Our target was a MIP18 family-like domain-containing protein from Actinomycetes, with this sequence: MTASTADVLEALQEVIDPDLGVNVVDLGFVCDIDLAATPAVLTMTLTSPACPLTGVMEDQMGTALAGVLPEYEVRWVFRPAWTPARITPDGRDQLAAIGFTL

Our starting design was a minibinder of 76 residues: SYEVERAYRELENFMGGRFEMHLLLALEMGEENAKRFMRRRIRLQMAKMGILSEELVEEYMRLFVIVWEEYKRLNQ

Predicted structure:
């Protein structure tokens, strides 16, 4: 059975930014899912290549995707850099719960 | 300016490469909310490091205000 982009995105909602407590999809970290590549390539964005939490999130991705996409590569890009404009409405609601108020 | 860049680097070092994301979020806020938000982030980072120092919290908050005020001015 071949995973769809929707299947991958659903699984990635289990991957949590440990500082913000919000999943990577709602934070707007997921740029692209290339299932045609071998292995599949998941392109993610952040603000800094020095971020120490990419490994933590990659570990979570391994668990979340184990039954969905067993072979994949993660690419972190910083151009275009992540901005708050990428946060979904659900992400903004969750951030409000930790004191983020526009 | 040298003061802003030094403060930014100290905060980036302290926050483990996460300061820019927190700064971008704080720039979406008003001043009081931004300070409250960032103070919580600083305290959380200190807890992860096993550090209990309100004096150090206030020093990092001073550095944050320096950076935030400059970035806020540039975005107007």
């Amino acid at each position: 059975m071949t995973a769809s982009t929707a299947d991958v995105l659903e699984a990635l909602q289990e991957v949590i930014d440990p500082d913000l407590g919000v999943n990577v999809v709602d934070l707007g970290f997921v740029c692209d899912i290339d299932l045609a590549a071998t292995p599949a390539v998941l392109t993610m964005t952040l603000t800094s290549p020095a971020c120490p939490l990419t490994g933590v999130m990659e570990d979570q991705m391994g668990t979340a995707l184990a039954g969905v996409l067993p072979e994949y590569e993660v690419r972190w890009v910083f151009r275009p850099a992540w901005t708050p404009a990428r946060i979904t409405p659900d992400g903004r609601d969750q951030l409000a719960a930790i004191g983020f108020t526009l | 300016s040298y003061e802003v860049e030094r403060a930014y680097r100290e905060l980036e070092n302290f926050m483990g490469g996460r300061f820019e994301m927190h700064l971008l979020l704080a720039l979406e806020m008003g001043e009081e909310n931004a300070k409250r938000f960032m103070r919580r982030r600083i305290r959380l980072q200190m807890a992860k490091m096993g550090i209990l120092s309100e004096e150090l919290v206030e020093e990092y908050m001073r550095l944050f205000v320096i950076v935030w005020e400059e970035y806020k001015r540039l975005n107007q």

The site lay mostly on the target's loops. Its acidic D17 and D19 formed salt bridges with binder R18, and D19 formed another with binder K48. The binder's second helix rested against target L20, F29, T47, W82, P84 and L102, a largely hydrophobic surface. All the structures were computed models, and all the binding outcomes were predictions drawn from them. Each round was compared with the incumbent, the best design up to that point.

Round one put K48R in the binder: likely a better binder than the incumbent. On the third helix, arginine kept the salt bridge that lysine had made with target D19, and its broader charged group may have met the carboxylate more comfortably. Elsewhere, binder M21 gained contact with target L20, while binder R41 lost its hydrogen bond to the D19 backbone. The swap was carried forward.

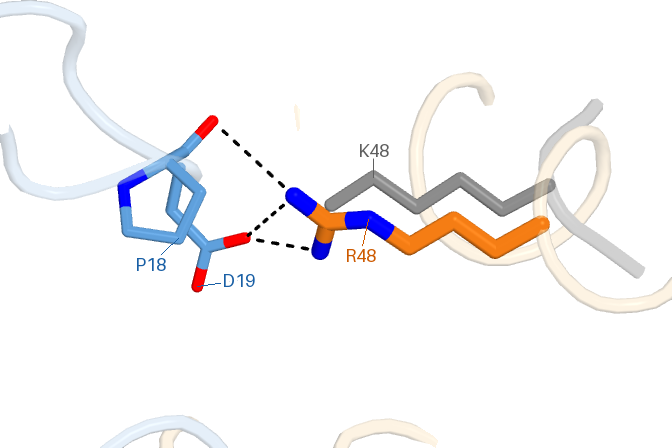
K48R beside target P18 and D19, with the old side chain in gray, the new one in orange and target residues in blue. Only one of the repeated predictions is pictured each time, with dashes for its possible hydrogen bonds; only those that persist from model to model count as bonds in the text.

In round two, N33Q was compared with the incumbent, and its predicted binding was judged equivalent. Asparagine, on the third helix, had only grazed target T101, whereas the longer glutamine hydrogen-bonded to its backbone. Binder R41 meanwhile came away from target F100. The swap was set aside.

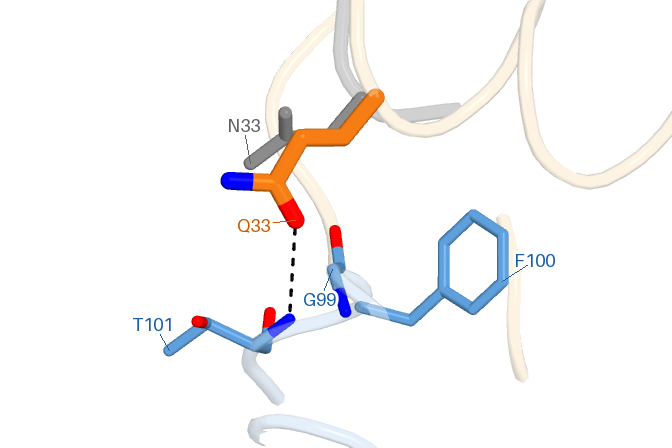
N33Q beside target G99, F100 and T101.

All told, round three's R18L+L44A+R48H variant was predicted to bind far more weakly, and it had no reliable placement on the target. Binder R18 had reached from its loop to target D17 and D19 while lying against C51, P52 and L53. Binder L44 and R48 had also met D19. Removing positive charge opposite those aspartates was a plausible cause, though no swap could be blamed individually.

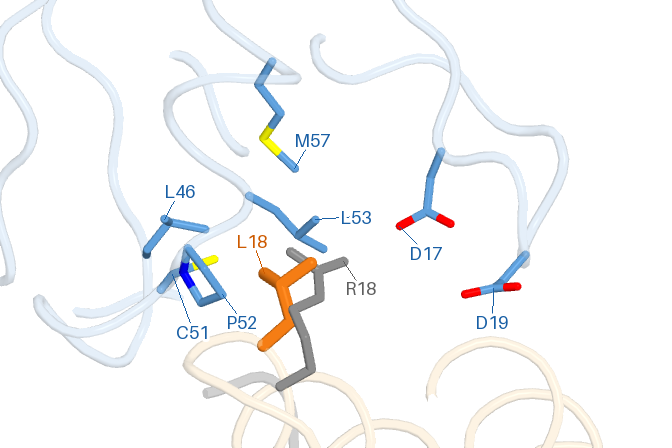
R18L among target D17, D19, C51, P52 and L53.

Round four put L25I in the binder: likely on par with the incumbent. Leucine, on the second helix, had touched target L20, W82, P84 and L102. Isoleucine kept only L20 and W82, and binder M21 lost target L20. The smaller hydrophobic footprint seemed sufficient, but leucine stayed.

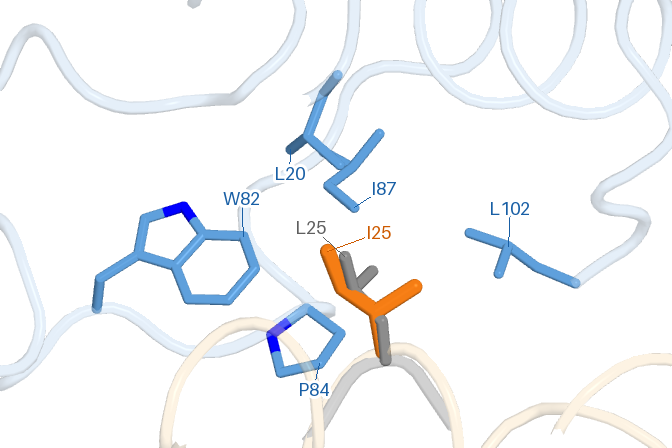
L25I with target L20, W82, P84 and L102.

Round five weighed R40F against the incumbent, and modelled binding came out about the same. This third-helix position still lay against target F100, but phenylalanine could not supply arginine's hydrogen bond to the target's I98 backbone. Binder R41 left F100 for packing and a salt bridge with target D19, which perhaps compensated. The incumbent stood.

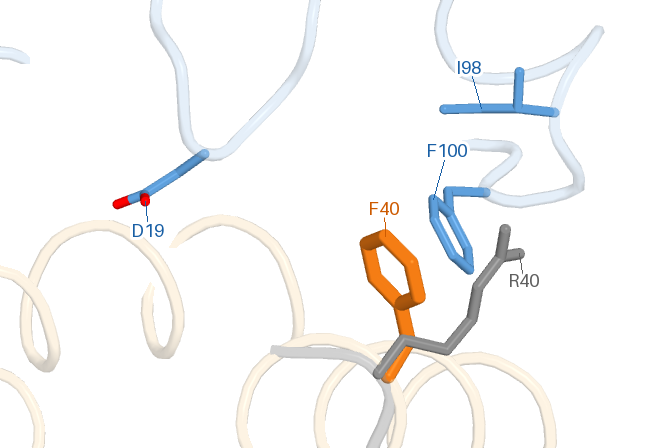
R40F near target D19, I98 and F100.

Overall, round six's L24I variant was expected to bind far more weakly. Both side chains rested on target P84, but neighbouring binder L25 lost target P84 and L102, and binder R40 lost its hydrogen bond to target I98. Isoleucine branches closer to the backbone than leucine does, and that shape may have shifted how the second helix sat.

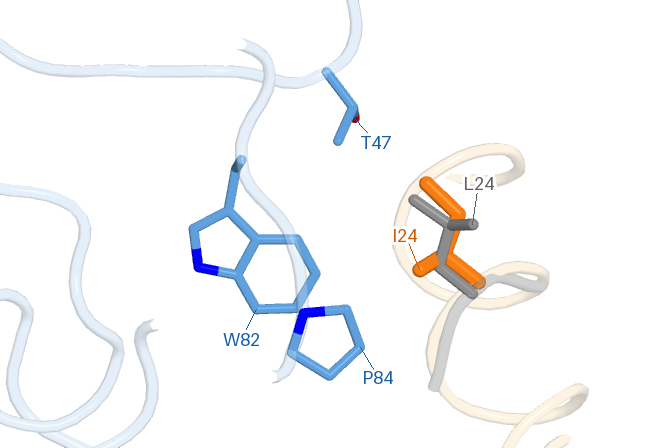
L24I beside target T47, W82 and P84.

Round seven brought H22N+E28I+R36L: likely a far poorer binder than the incumbent. Previously, binder H22 had leaned on target D19, binder E28 had met target P84, and binder R36 had brushed target G99. The variant gave no trustworthy complex, so neither its contacts nor each swap's share of the loss could be established.

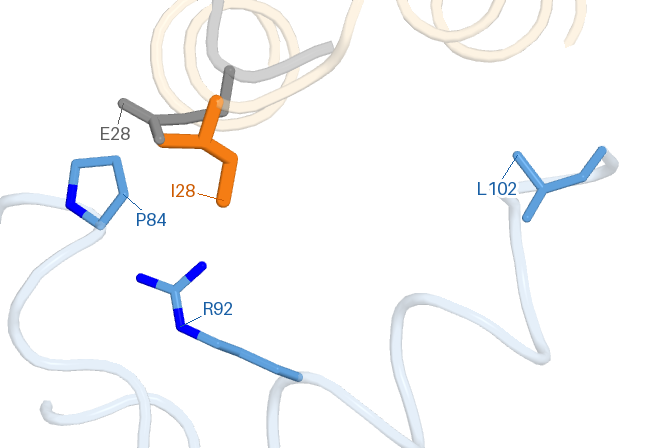
E28I with target P84, R92 and L102.

In round eight, G16P was compared with the incumbent, and its predicted binding was judged better. The loop glycine had made no lasting contact, and proline only skimmed target A50, C51 and P52, while binder R41 lost its packing against target F100. Contacts therefore explained little. Because proline restricts the backbone, it may have steadied the loop carrying binder R18. G16P joined K48R in the incumbent.

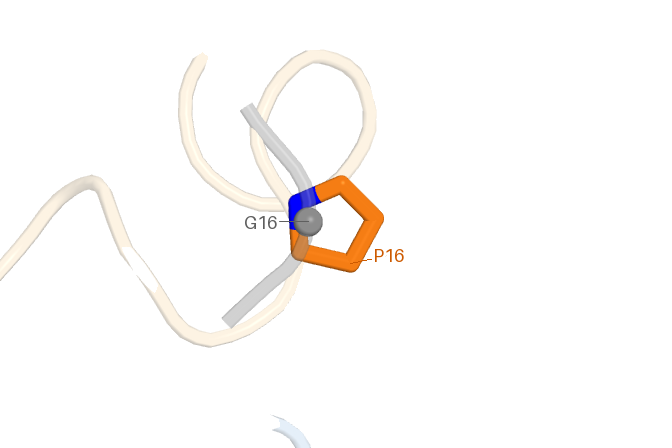
G16P in the binder, with no target residue near enough to be drawn.

On balance, N33Q, tried again in round nine, was predicted to bind no differently. Glutamine replaced faint contacts with target G99 and T101 by a hydrogen bond to the T101 backbone. A new hydrogen bond can cost about as much in lost hydration as it returns, which may have happened here. The incumbent kept asparagine.

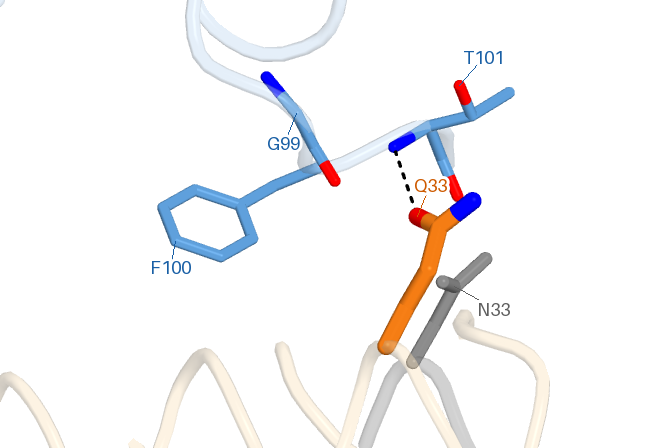
N33Q alongside target G99, F100 and T101.

Round ten put E20A in the binder: likely a poorer binder than the incumbent. Glutamate had extended from the second helix to lie against target T47, which alanine could scarcely reach. No salt bridge to the target was involved, suggesting that the cost came from shortening the side chain.

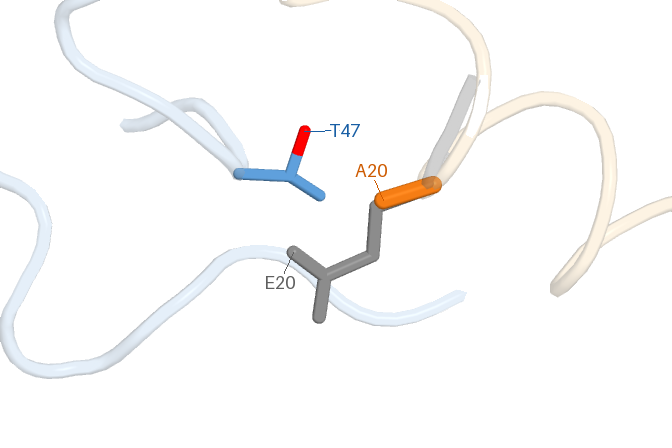
E20A opposite target T47.

Round eleven weighed F37Y against the incumbent, and modelled binding came out worse. Phenylalanine, on the third helix, had nestled against target L20 and F100, whereas tyrosine merely grazed L20. Binder M21 lost target F29, and binder L25 and M29 lost target L102. New contacts, from binder E28 to target F100 and binder R41 to the target's D19 backbone, did not make up the difference. The added hydroxyl probably fitted badly in these nonpolar surroundings.

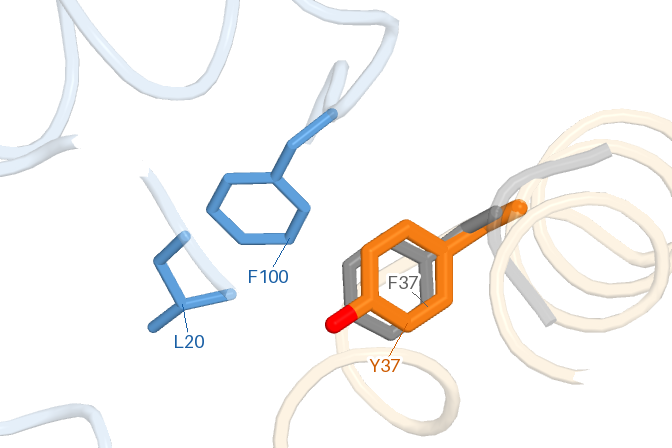
F37Y with target L20 and F100.

All told, round twelve's G17R+R36V+F37D variant was predicted to bind far more weakly, and its position on the target was uncertain. Binder G17 had sat lightly against target T47, S48, A50 and C51, and binder R36 had skimmed target F100. Arginine might have crowded the loop, and aspartate at binder position 37 put a charge where a ring had met target L20 and F100. These possible costs could not be separated.

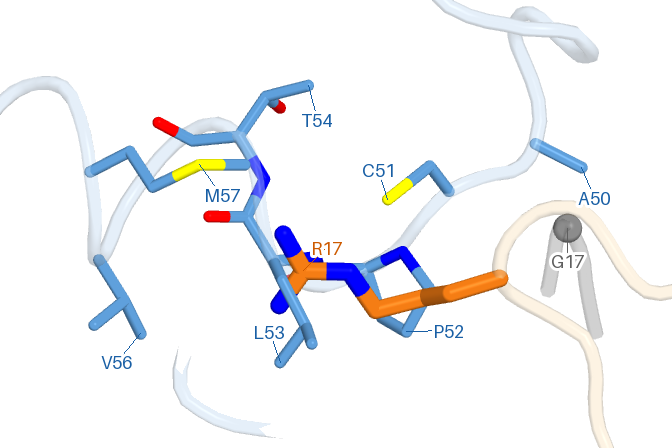
G17R, with the variant laid onto the earlier design's pose, near target A50, C51, P52 and L53.

Round thirteen returned to L25I: again likely on par with the incumbent. As before, isoleucine held target L20 and W82 and gave up P84 and L102. This time binder M21 picked up target L46, without an evident benefit, and the incumbent was unchanged.

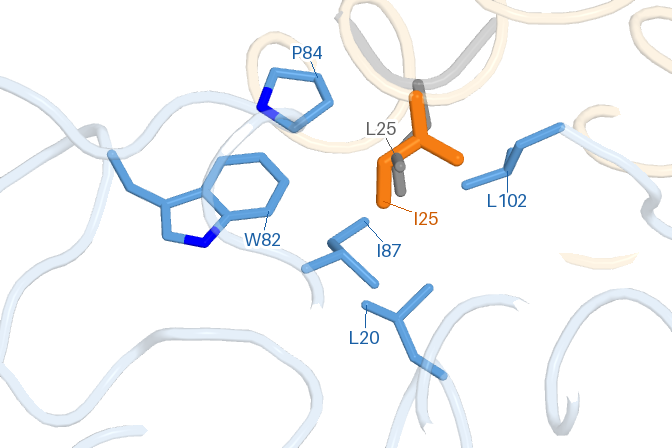
L25I among target L20, W82, P84 and L102.

In round fourteen, L24E was compared with the incumbent, and its predicted binding was judged worse. Glutamate touched target P84 just as leucine had, so the contacts left the result unexplained. One possibility was that a carboxylate was uncomfortable beside the nonpolar proline ring.

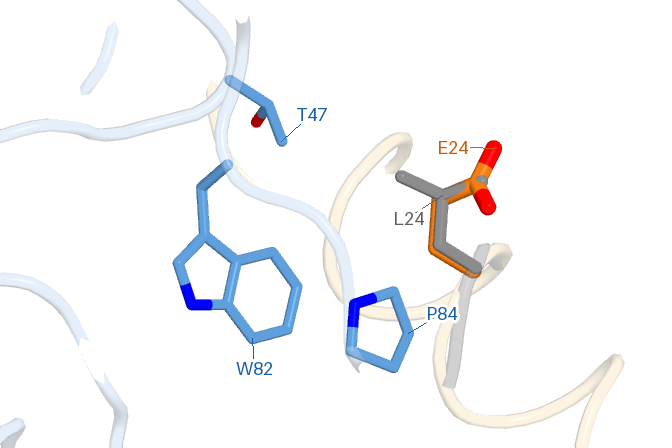
L24E near target T47, W82 and P84.

Taken together, round fifteen's L25I+N33Q+R41M swaps were predicted to strengthen binding. Binder I25 again kept only target L20 and W82, while binder Q33 now hydrogen-bonded to the backbone of both target G99 and T101. On the third helix, M41 settled against target D19, where arginine had only brushed D19, L20 and F100. Binder H22 also gained a hydrogen bond to D19.

L25I and N33Q had each been neutral alone, but R41M was never tried by itself, so the gain could be credited only to the combination. All three swaps entered the incumbent.

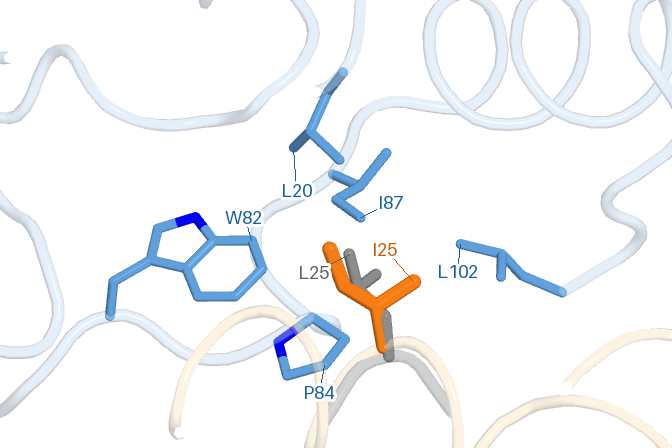
L25I facing target L20, W82, P84 and L102.

Round sixteen put L24T in the binder: likely on par with the incumbent. Threonine preserved the contact with target P84, and leucine was retained. Threonine branches near the backbone as isoleucine does, so branching alone could not explain L24I. Its smaller size, or the changed residues around it, may have made it easier to accommodate.

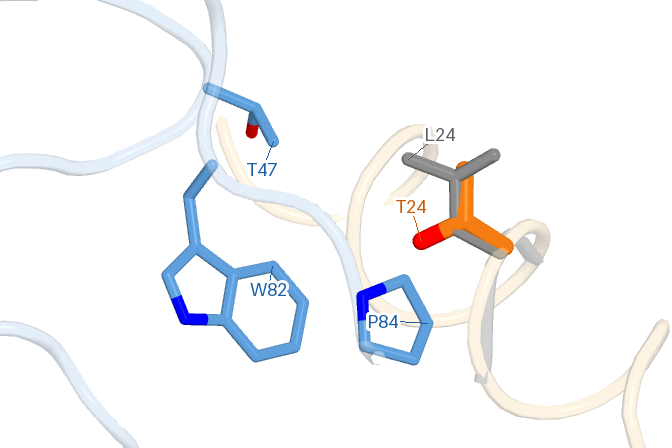
L24T beside target T47, W82 and P84.

Round seventeen weighed the reversal I25L against the incumbent, and modelled binding came out equivalent. Leucine regained target P84 and L102 alongside L20 and W82, while binder R18 lost contact with target P52. Isoleucine stayed, although it appeared unnecessary for the gain in round fifteen.

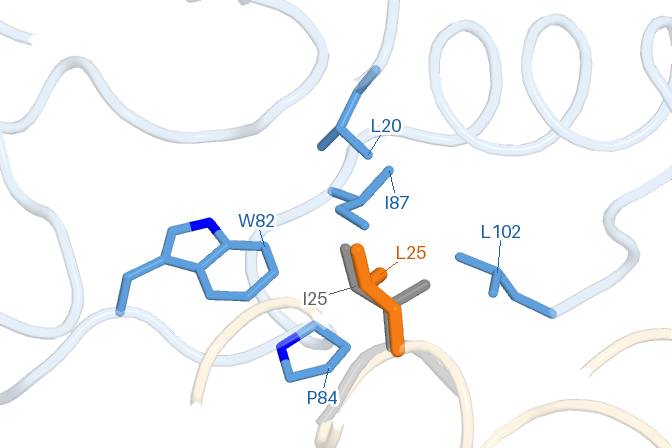
I25L with target L20, W82, P84 and L102.

Overall, round eighteen's R18K+M29Q+F37K variant was expected to bind far more weakly, and no dependable bound arrangement emerged. Lysine at binder position 18 kept the charge but not the shape that had engaged target D17 and D19. The other swaps made hydrophobic positions polar or charged: binder M29, in a loop, had covered target F100 and L102, and binder F37 had covered target L20 and F100. Any of the three might have contributed.

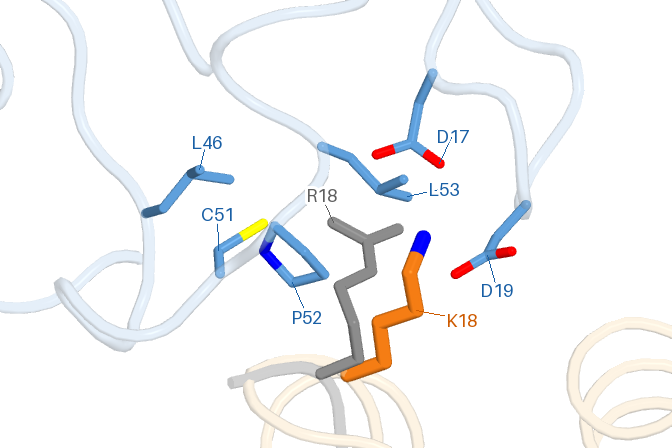
R18K, with the variant laid onto the earlier design's pose, near target D17, D19, C51, P52 and L53.

Round nineteen put E20Q in the binder: likely on par with the incumbent. Glutamine lay against target T47 as glutamate had. Set beside E20A, this suggested that reach mattered more here than charge. Glutamate remained.

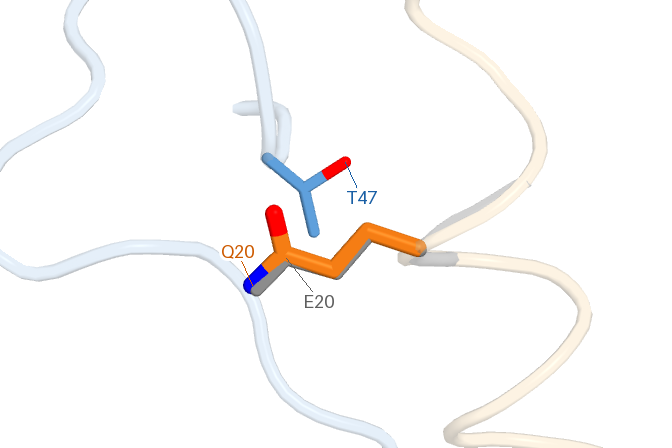
E20Q opposite target T47.

The best design overall carried G16P+L25I+N33Q+R41M+K48R. It was predicted to bind far better than the start, with a confidently modelled interface, and this was its sequence: SYEVERAYRELENFMPGRFEMHLLIALEMGEEQAKRFMRRMIRLQMARMGILSEELVEEYMRLFVIVWEEYKRLNQ

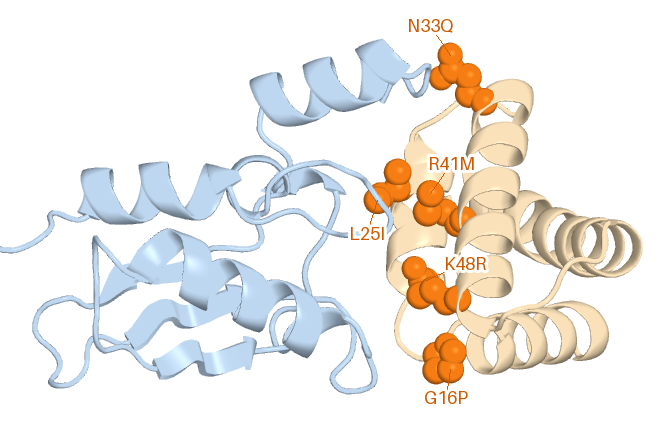
The whole final complex, with the target in pale blue, the binder in pale orange and the side chains that differ from the start as orange spheres.

So what did this target want from a binder? Around its D17 and D19, the predictions favored arginines at binder positions 18 and 48, with binder H22, M41 and L44 closing around D19 and a proline at loop position 16. Over its hydrophobic surface, they favored designs with binder M21 against target F29, L46 and W82, binder M29 against target F100 and L102, and binder F37 against target L20 and F100. Either leucine or isoleucine served at binder position 25, leucine or threonine at 24, and a side chain as long as glutamate or glutamine at 20. Binder Q33 reached the target backbone at G99 and T101, but featured in a predicted gain only in combination.

The predictions argued against tyrosine at binder position 37, isoleucine or glutamate at 24, and alanine at 20. They also disfavored combined swaps that disturbed the residues around target D19 or put charge in place of hydrophobic packing. The designs they preferred kept both parts of the site covered, with positive charge at the aspartates and closely fitting nonpolar side chains beside them.